Engineer: The target is a bacterial DUF6036 domain-containing protein.

Target sequence: MLDYLAIFKELNRKKIKYVVVGGMAVNFHGVPRATYDIDLLLYLEDKNLDKFLSLVKGWGFKPRVPVDIMDFAHKEKREDWIKHKNMKAFNLVNPDWAIREIDIIIDAPVNYRKAINSAKHIRLYAVDIPTISIADLILMKSQSNRKQDRDDIRHLKKILK

Starting minibinder: MKVKEFFDKYMPEERKKEYEEYLKKEGSDASNAVAIAVMFMQEAKSKEEFEEAVEKLKKFLGF

Structure prediction before any mutation:
């Protein structure tokens, strides 16, 4: 089994509230695209984050910045980082895994609560994977001038037709 | 080249049985099949070979 499916299976078993976004969401909608990271919109609430961070810490993920990984689960510290360090994502890295990063997306035009309401539930090998809707994914990518994001938007629009 | 022929060429040998069993149970939902194929190709390929295979799949599917 690919490491990706095992990760989603454990997220679901622990009842972690998340929605897949980014390049993997493009794949899950049927656009072939090389991608290595898992980009997540998590429910940014201390108990949900505590479950998620404890799980990925146990797999050997560490923050890209030199902070205690569990500090992101504390609302006051998280909000301070977002406001005063202009943090747009909390990046978790593990060089021992094929997955190079898990990114918790913070700076987005949609949050978990809005994204989950319109999410497409992709079912892969009986693993349910809540994936951001095409419309919300296009909205997120529209904030960027990167060529890859423009390409993703173009391809996602072909699927809508 | 048909979708099955493409996946037979680029799907890792050890994963072909799992993929075929998935298609029997879930039907031929094209988006799910692409997602699974990309995940399995990444497992079996070097970064360069994986990216080349994904690009060929993309062109094959009309993207």
């Amino acid at each position: 089994m690919l490491d990706y499916l095992a990760i989603f299976k454990e997220l679901n078993r622990k009842k972690i509230k998340y929605v897949v976004v980014g390049g993997m969401a493009v794949n899950f909608h049927g656009v072939p695209r090389a991608t290595y990271d898992i980009d997540l919109l998590l429910y940014l609430e201390d108990k949900n984050l505590d479950k998620f961070l404890s799980l990925v810490k146990g797999w050997g993920f560490k923050p890209r910045v030199p902070v205690d990984i569990m500090d992101f689960a504390h609302k006051e510290k998280r909000e301070d980082w977002i406001k005063h360090k202009n943090m747009k994502a909390f990046n978790l890295v593990n060089p021992d895994w094929a997955i190079r990063e898990i990114d918790i997306i913070i700076d987005a035009p949609v949050n978990y609560r809005k994204a989950i309401n319109s999410a497409k539930h992709i079912r892969l090998y009986a693993v349910d994977i809540p994936t951001i809707s095409i419309a919300d994914l296009i909205l997120m990518k529209s904030q960027s001038n990167r060529k890859q994001d423009r390409d993703d938007i173009r391809h996602l629009k072909k699927i809508l037709k | 080249m048909k979708v099955k022929e493409f996946f037979d060429k680029y799907m890792p040998e050890e994963r072909k049985k799992e993929y075929e069993e998935y298609l029997k149970k879930e039907g031929s939902d094209a988006s799910n099949a692409v997602a699974i194929a990309v995940m399995f190709m990444q497992e079996a390929k070097s970064k360069e070979e994986f990216e080349e295979a994904v690009e060929k799949l993309k062109k094959f599917l009309g993207f």

Analyst: All structures and binding effects here are computed rather than measured.

Engineer: If the binder mutations E18→F and F63→S were the only differences from the starting design, would binding remain the same?

Analyst: No, it is predicted to decrease. E18 lies against the target's Y125, while F63 nestles among the target's V31, P32, H155, K158 and I159. Serine probably cannot fill that largely nonpolar site, though the variant has no reliable pose to inspect.

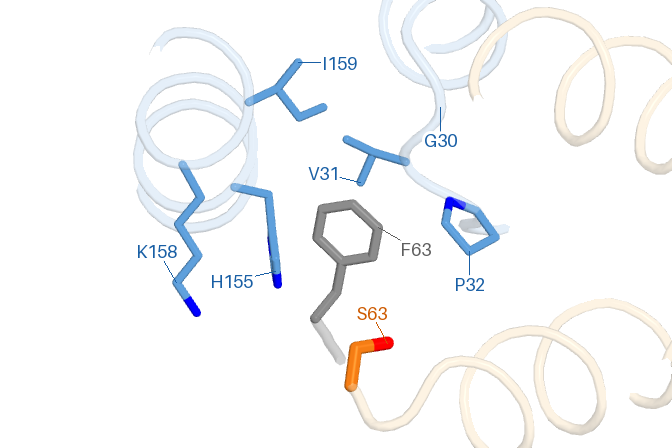
F63→S near target V31, P32, H155 and I159, with the old side chain gray, the new one orange and target residues blue. Each close-up shows one of several predicted models, with close polar atoms joined by dashes; the text follows the consensus of the predictions, so the two can differ.

Engineer: Tell me whether F50→K with K58→R binds better or worse than the parent, our best design so far.

Analyst: Worse, by prediction. In helix 4, F50 covers the target's A34 and Y36, and K58 meets its P32 and H155. The new contacts are uncertain, but losing the aromatic ring is a plausible cost.

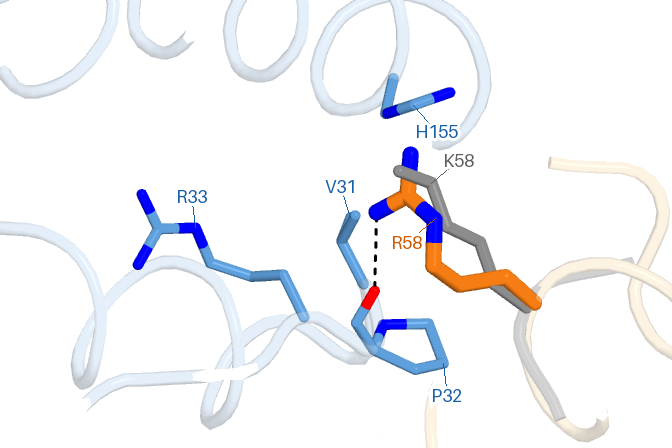
K58→R beside target P32 and H155.

Engineer: Does V34→Y with L61→G favour binding or disfavour it?

Analyst: It disfavours predicted binding. Both original side chains touch the target's P32, and V34 also reaches its G30. The variant cannot be placed confidently; tyrosine may crowd this loop, while glycine removes packing and may loosen helix 4.

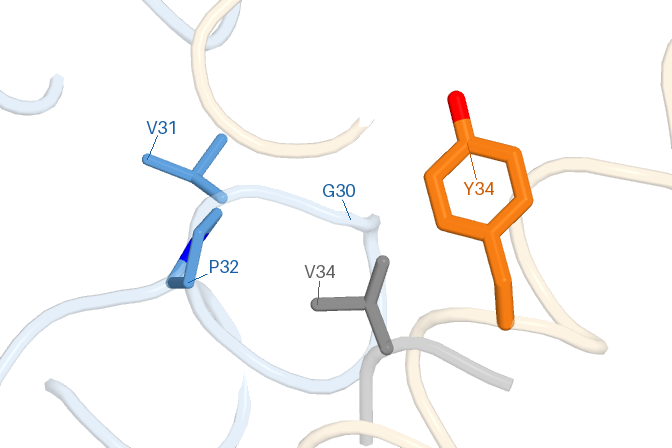
V34→Y beside target G30, V31 and P32.

Engineer: With only F40→I and F63→W, would binding stay the same?

Analyst: No, it is expected to fall. F40 rests on the target's Y125, and F63 sits between the target's P32 loop and H155 helix. Both replacements are hydrophobic, so shape may matter, but no dependable pose shows how.

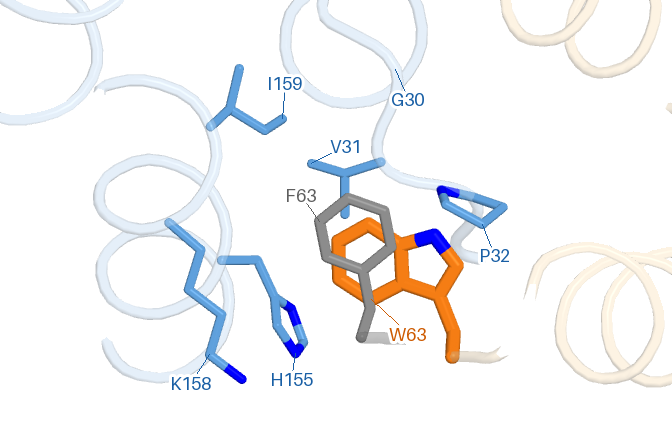
F63→W near target P32, H155 and I159.

Engineer: Is M39→V with K58→V better or worse than the parent?

Analyst: Far worse, in the prediction. M39 reaches from helix 3 to the target's Y4, L5 and F28, and K58 lies along its P32 and H155. Short, branched valines may lack that reach and suit helices poorly, although their placement is unresolved.

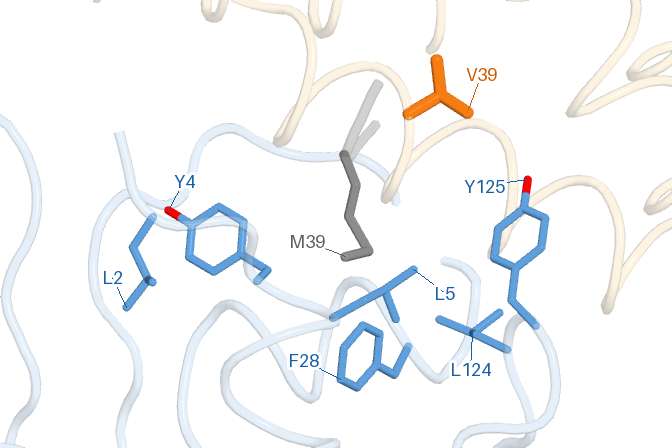
M39→V near target Y4, L5 and F28.

Engineer: Do N32→W and E43→K favour binding or disfavour it?

Analyst: Neither, it seems: predicted binding is about equal. N32 hydrogen-bonds to the target's R123 backbone and touches its L124; tryptophan instead leans on its I122 and R123. Position 43 goes from no steady contact to grazing the target's M1, and binder E18 loses its backbone hydrogen bond to target Y125. New packing may offset the lost bonds. The parent stays.

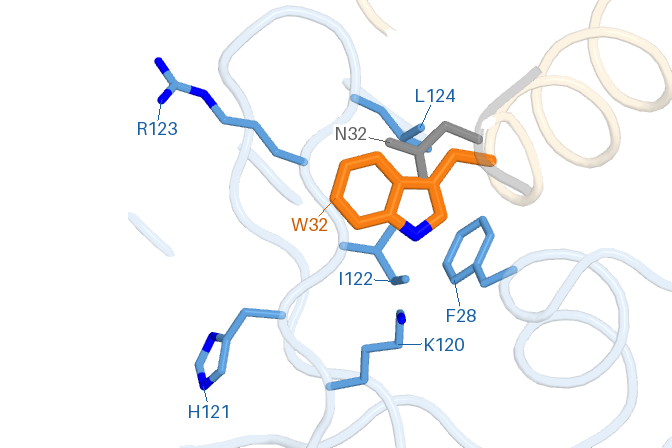
N32→W beside target I122, R123 and L124.

Engineer: If V54→S and L61→R were the only changes, would binding hold steady?

Analyst: No, modelled binding drops. V54 spans the target's P32, R33 and A34, and L61 meets the same proline. Polar replacements probably spoil the hydrophobic cover over its ring, though no trustworthy pose emerges.

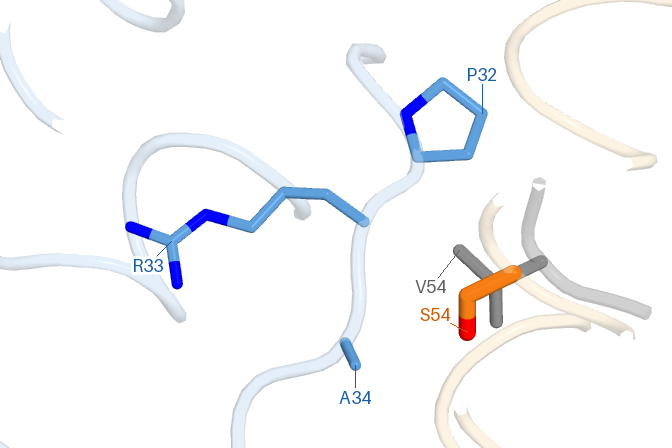
V54→S beside target P32, R33 and A34.

Engineer: Tell me whether V34→L with G62→Y leaves binding better or worse.

Analyst: Worse, as computed. V34 fits against the target's G30 and P32, while G62's backbone hydrogen-bonds to the target's K158. The new arrangement is unclear; extra bulk or lost glycine flexibility could be responsible.

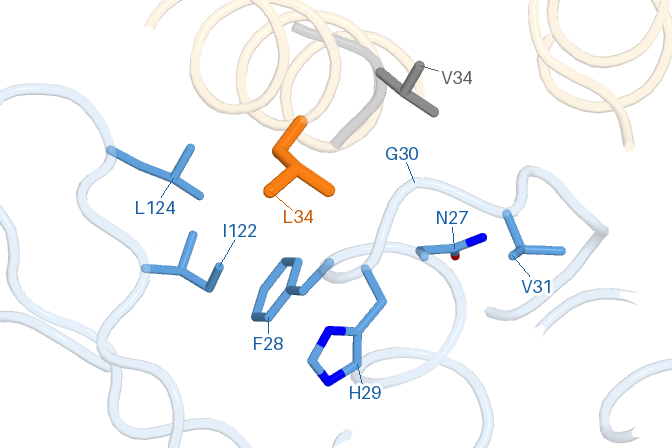
V34→L near target H29, G30 and V31.

Engineer: Does K47→V with K58→F help binding or hinder it?

Analyst: It is predicted to hinder it. K47 lies against the target's Y36, and K58 against its P32 and H155. Lysine's flexible carbon chain may fit these surfaces better than either replacement, but without a credible pose that remains a guess.

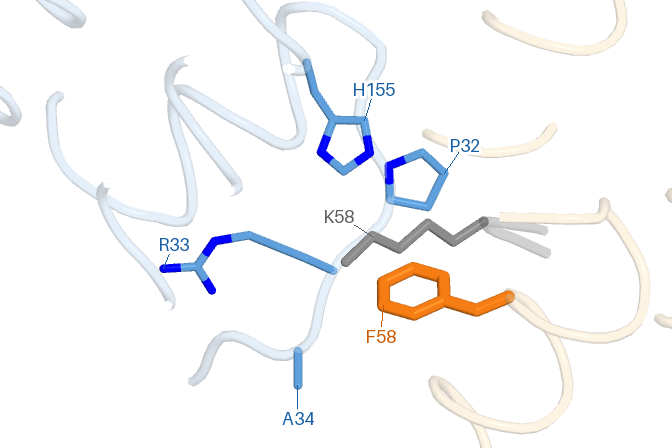
K58→F near target P32 and H155.

Engineer: Would binding remain the same with just N32→A and I36→L?

Analyst: No, it is predicted to increase greatly, and this variant becomes the parent. A32 gives up the hydrogen bond to target R123 but still touches target L124; L36 leaves L124 and stays on target Y125. Binder S31 gains a hydrogen bond to the target's H29 backbone, and binder A35 meets target N27. Both replacements favour helices and may settle helix 3 against the target, though neither can be credited alone.

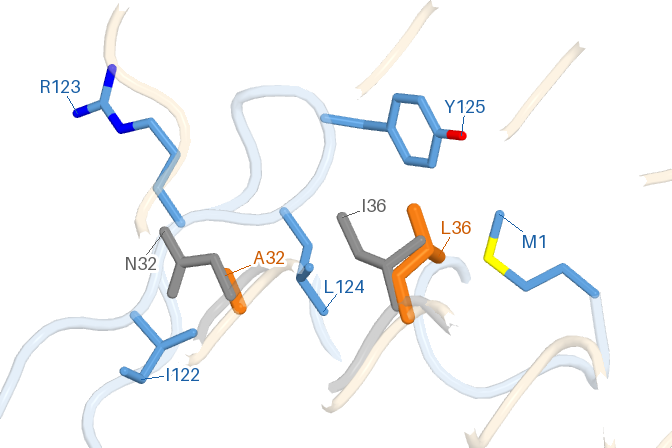
N32→A and I36→L beside target R123, L124 and Y125.

Engineer: Does F40→L with F50→Y bind better or worse than this parent?

Analyst: Worse, by prediction. Y50 keeps the ring's contacts with target A34 and Y36 and adds a hydrogen bond to the target's T35 backbone. However, L40 loses phenylalanine's light touch on target Y125, and binder S31 loses its bond to target H29. Those losses may outweigh the gain.

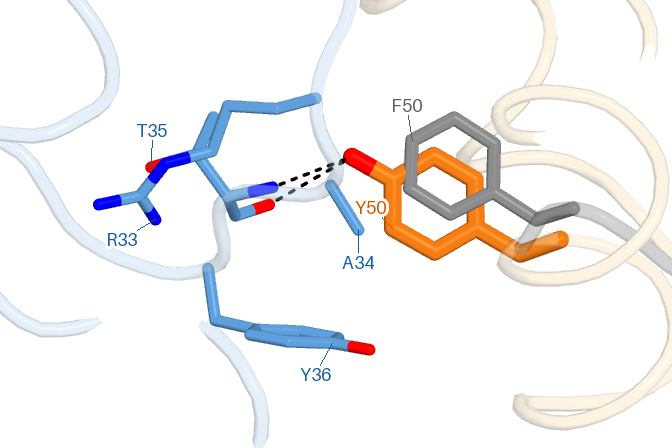
F50→Y beside target A34, T35 and Y36.

Engineer: Does A35→G with F50→Y favour binding or disfavour it?

Analyst: It favours predicted binding, and both mutations carry forward. Y50 again adds the bond to the target's T35 backbone. G35 only brushes the target's N27 and F28, where alanine sat snugly, and binder R15 gains a salt bridge to target D3. Glycine may let the helix reseat. Since F50→Y also appears in a losing variant, its companion mutation evidently matters.

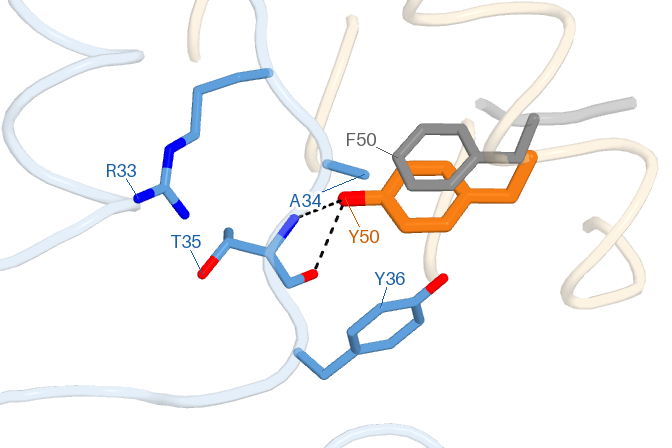
F50→Y with target R33, A34, T35 and Y36.

Engineer: If E26→S and M39→L were the only differences from the new parent, would binding be unchanged?

Analyst: No, it is expected to fall sharply. Neither residue at loop position 26 holds a steady target contact. L39 keeps the target's Y4 and F28 but loses its L5, and binder Q42 loses a hydrogen bond to the target's A98 backbone. Branched leucine may not reach where methionine does.

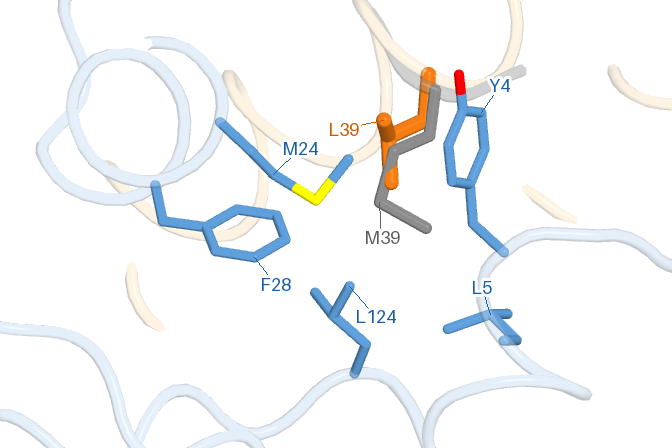
M39→L near target Y4, L5 and F28.

Engineer: Tell me whether P12→S with F40→L leaves binding better or worse.

Analyst: Much worse, as modelled. Position 12 has no steady target contact either way, though proline may stiffen its loop. F40 skims the target's L5 and Y125, whereas L40 does not, and binder Q42 switches its backbone partner from target A98 to T35. These modest shifts do not fully explain so large a drop.

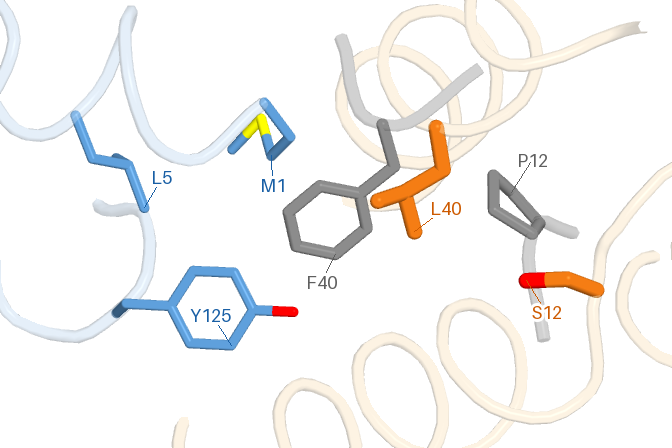
F40→L and P12→S, with target M1, L5 and Y125.

Engineer: Do M39→L and F40→L together favour binding or disfavour it?

Analyst: They strongly disfavour predicted binding. L39 again misses the target's L5, and L40 trades faint contacts with its L5 and Y125 for packing against its M1. The salt bridge from binder R15 to target D3 also disappears. The new contact apparently cannot compensate.

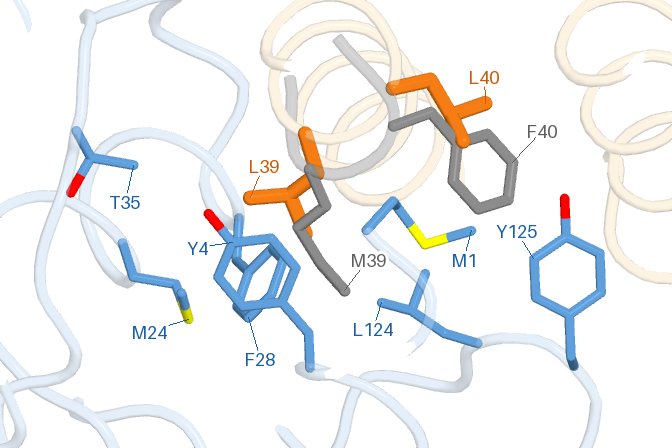
M39→L and F40→L near target M1, Y4, F28 and Y125.

Engineer: With only M39→L and E52→K, would binding stay the same?

Analyst: No, computed binding decreases steeply. Position 52 makes no lasting target contact before or after, while L39 once more loses target L5, and binder Q42 loses target A98. The recurrence points to leucine, though it is never tested alone.

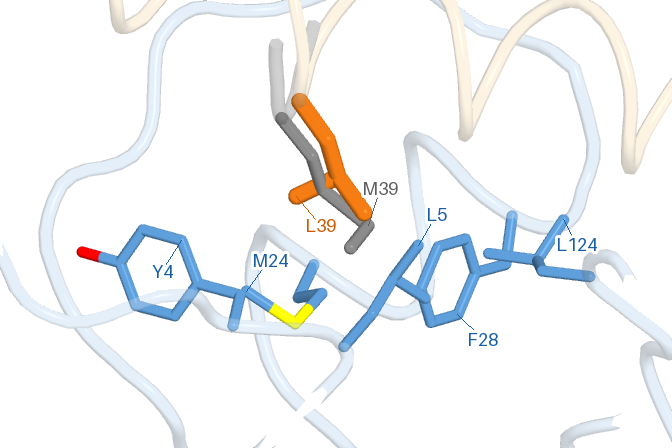
M39→L with target Y4, L5, M24 and F28.

Engineer: Is S28→V with F40→L better or worse than the parent?

Analyst: Worse, in the prediction. Neither serine nor valine at 28 engages the target steadily. L40 still grazes target Y125 but no longer L5, and binder R15, E18 and Q42 lose polar links to target D3, Y125 and A98, respectively. Phenylalanine may help position the surrounding interface.

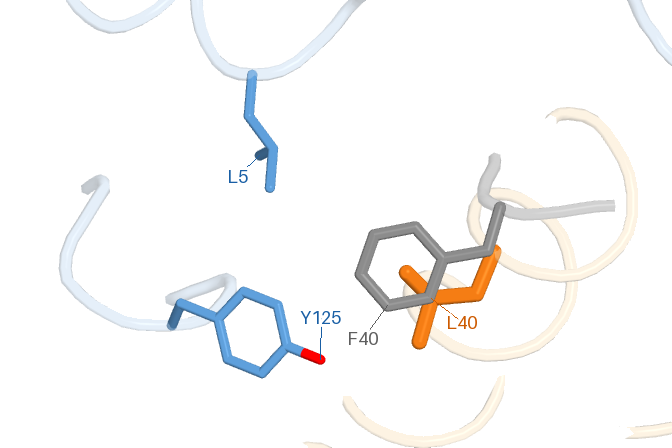
F40→L beside target L5 and Y125.

Engineer: Which design comes out best overall?

Analyst: The one carrying N32→A, A35→G, I36→L and F50→Y, predicted to bind far better than the start: MKVKEFFDKYMPEERKKEYEEYLKKEGSDASAAVGLAVMFMQEAKSKEEYEEAVEKLKKFLGF

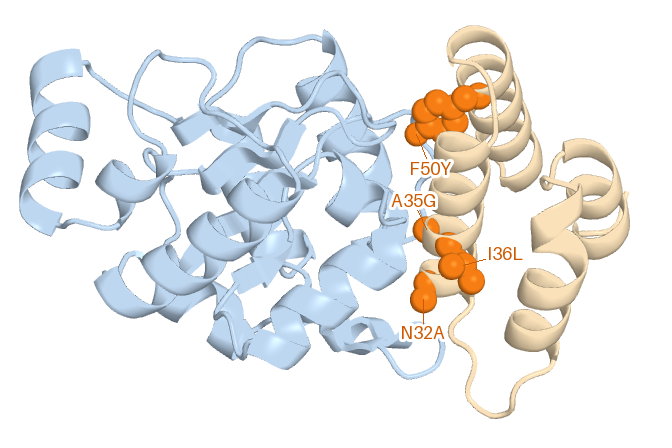
The final complex, with the target pale blue, the binder pale orange and side chains that differ from the start as orange spheres.

Engineer: What does this target want from a binder?

Analyst: The predictions favour hydrophobic cover around the target's P32, supplied by binder V34, V38, V54, L57, L61, F63 and the carbon chain of K58. They favour flexible M39 against the target's Y4, L5 and F28, with binder F40 alongside and Q42 hydrogen-bonding nearby. Binder K47, Y50 and E51 gather around target Y36, while binder Y22 and L36 cover target L124 and Y125. Small A32 with L36, and G35 with aromatic Y50, are supported as pairs.

They argue against leucine at binder positions 39 or 40, extra bulk at 34, and polar replacements for the hydrophobic residues around the target's proline. Every variant carries two mutations, so each single-position preference remains an inference.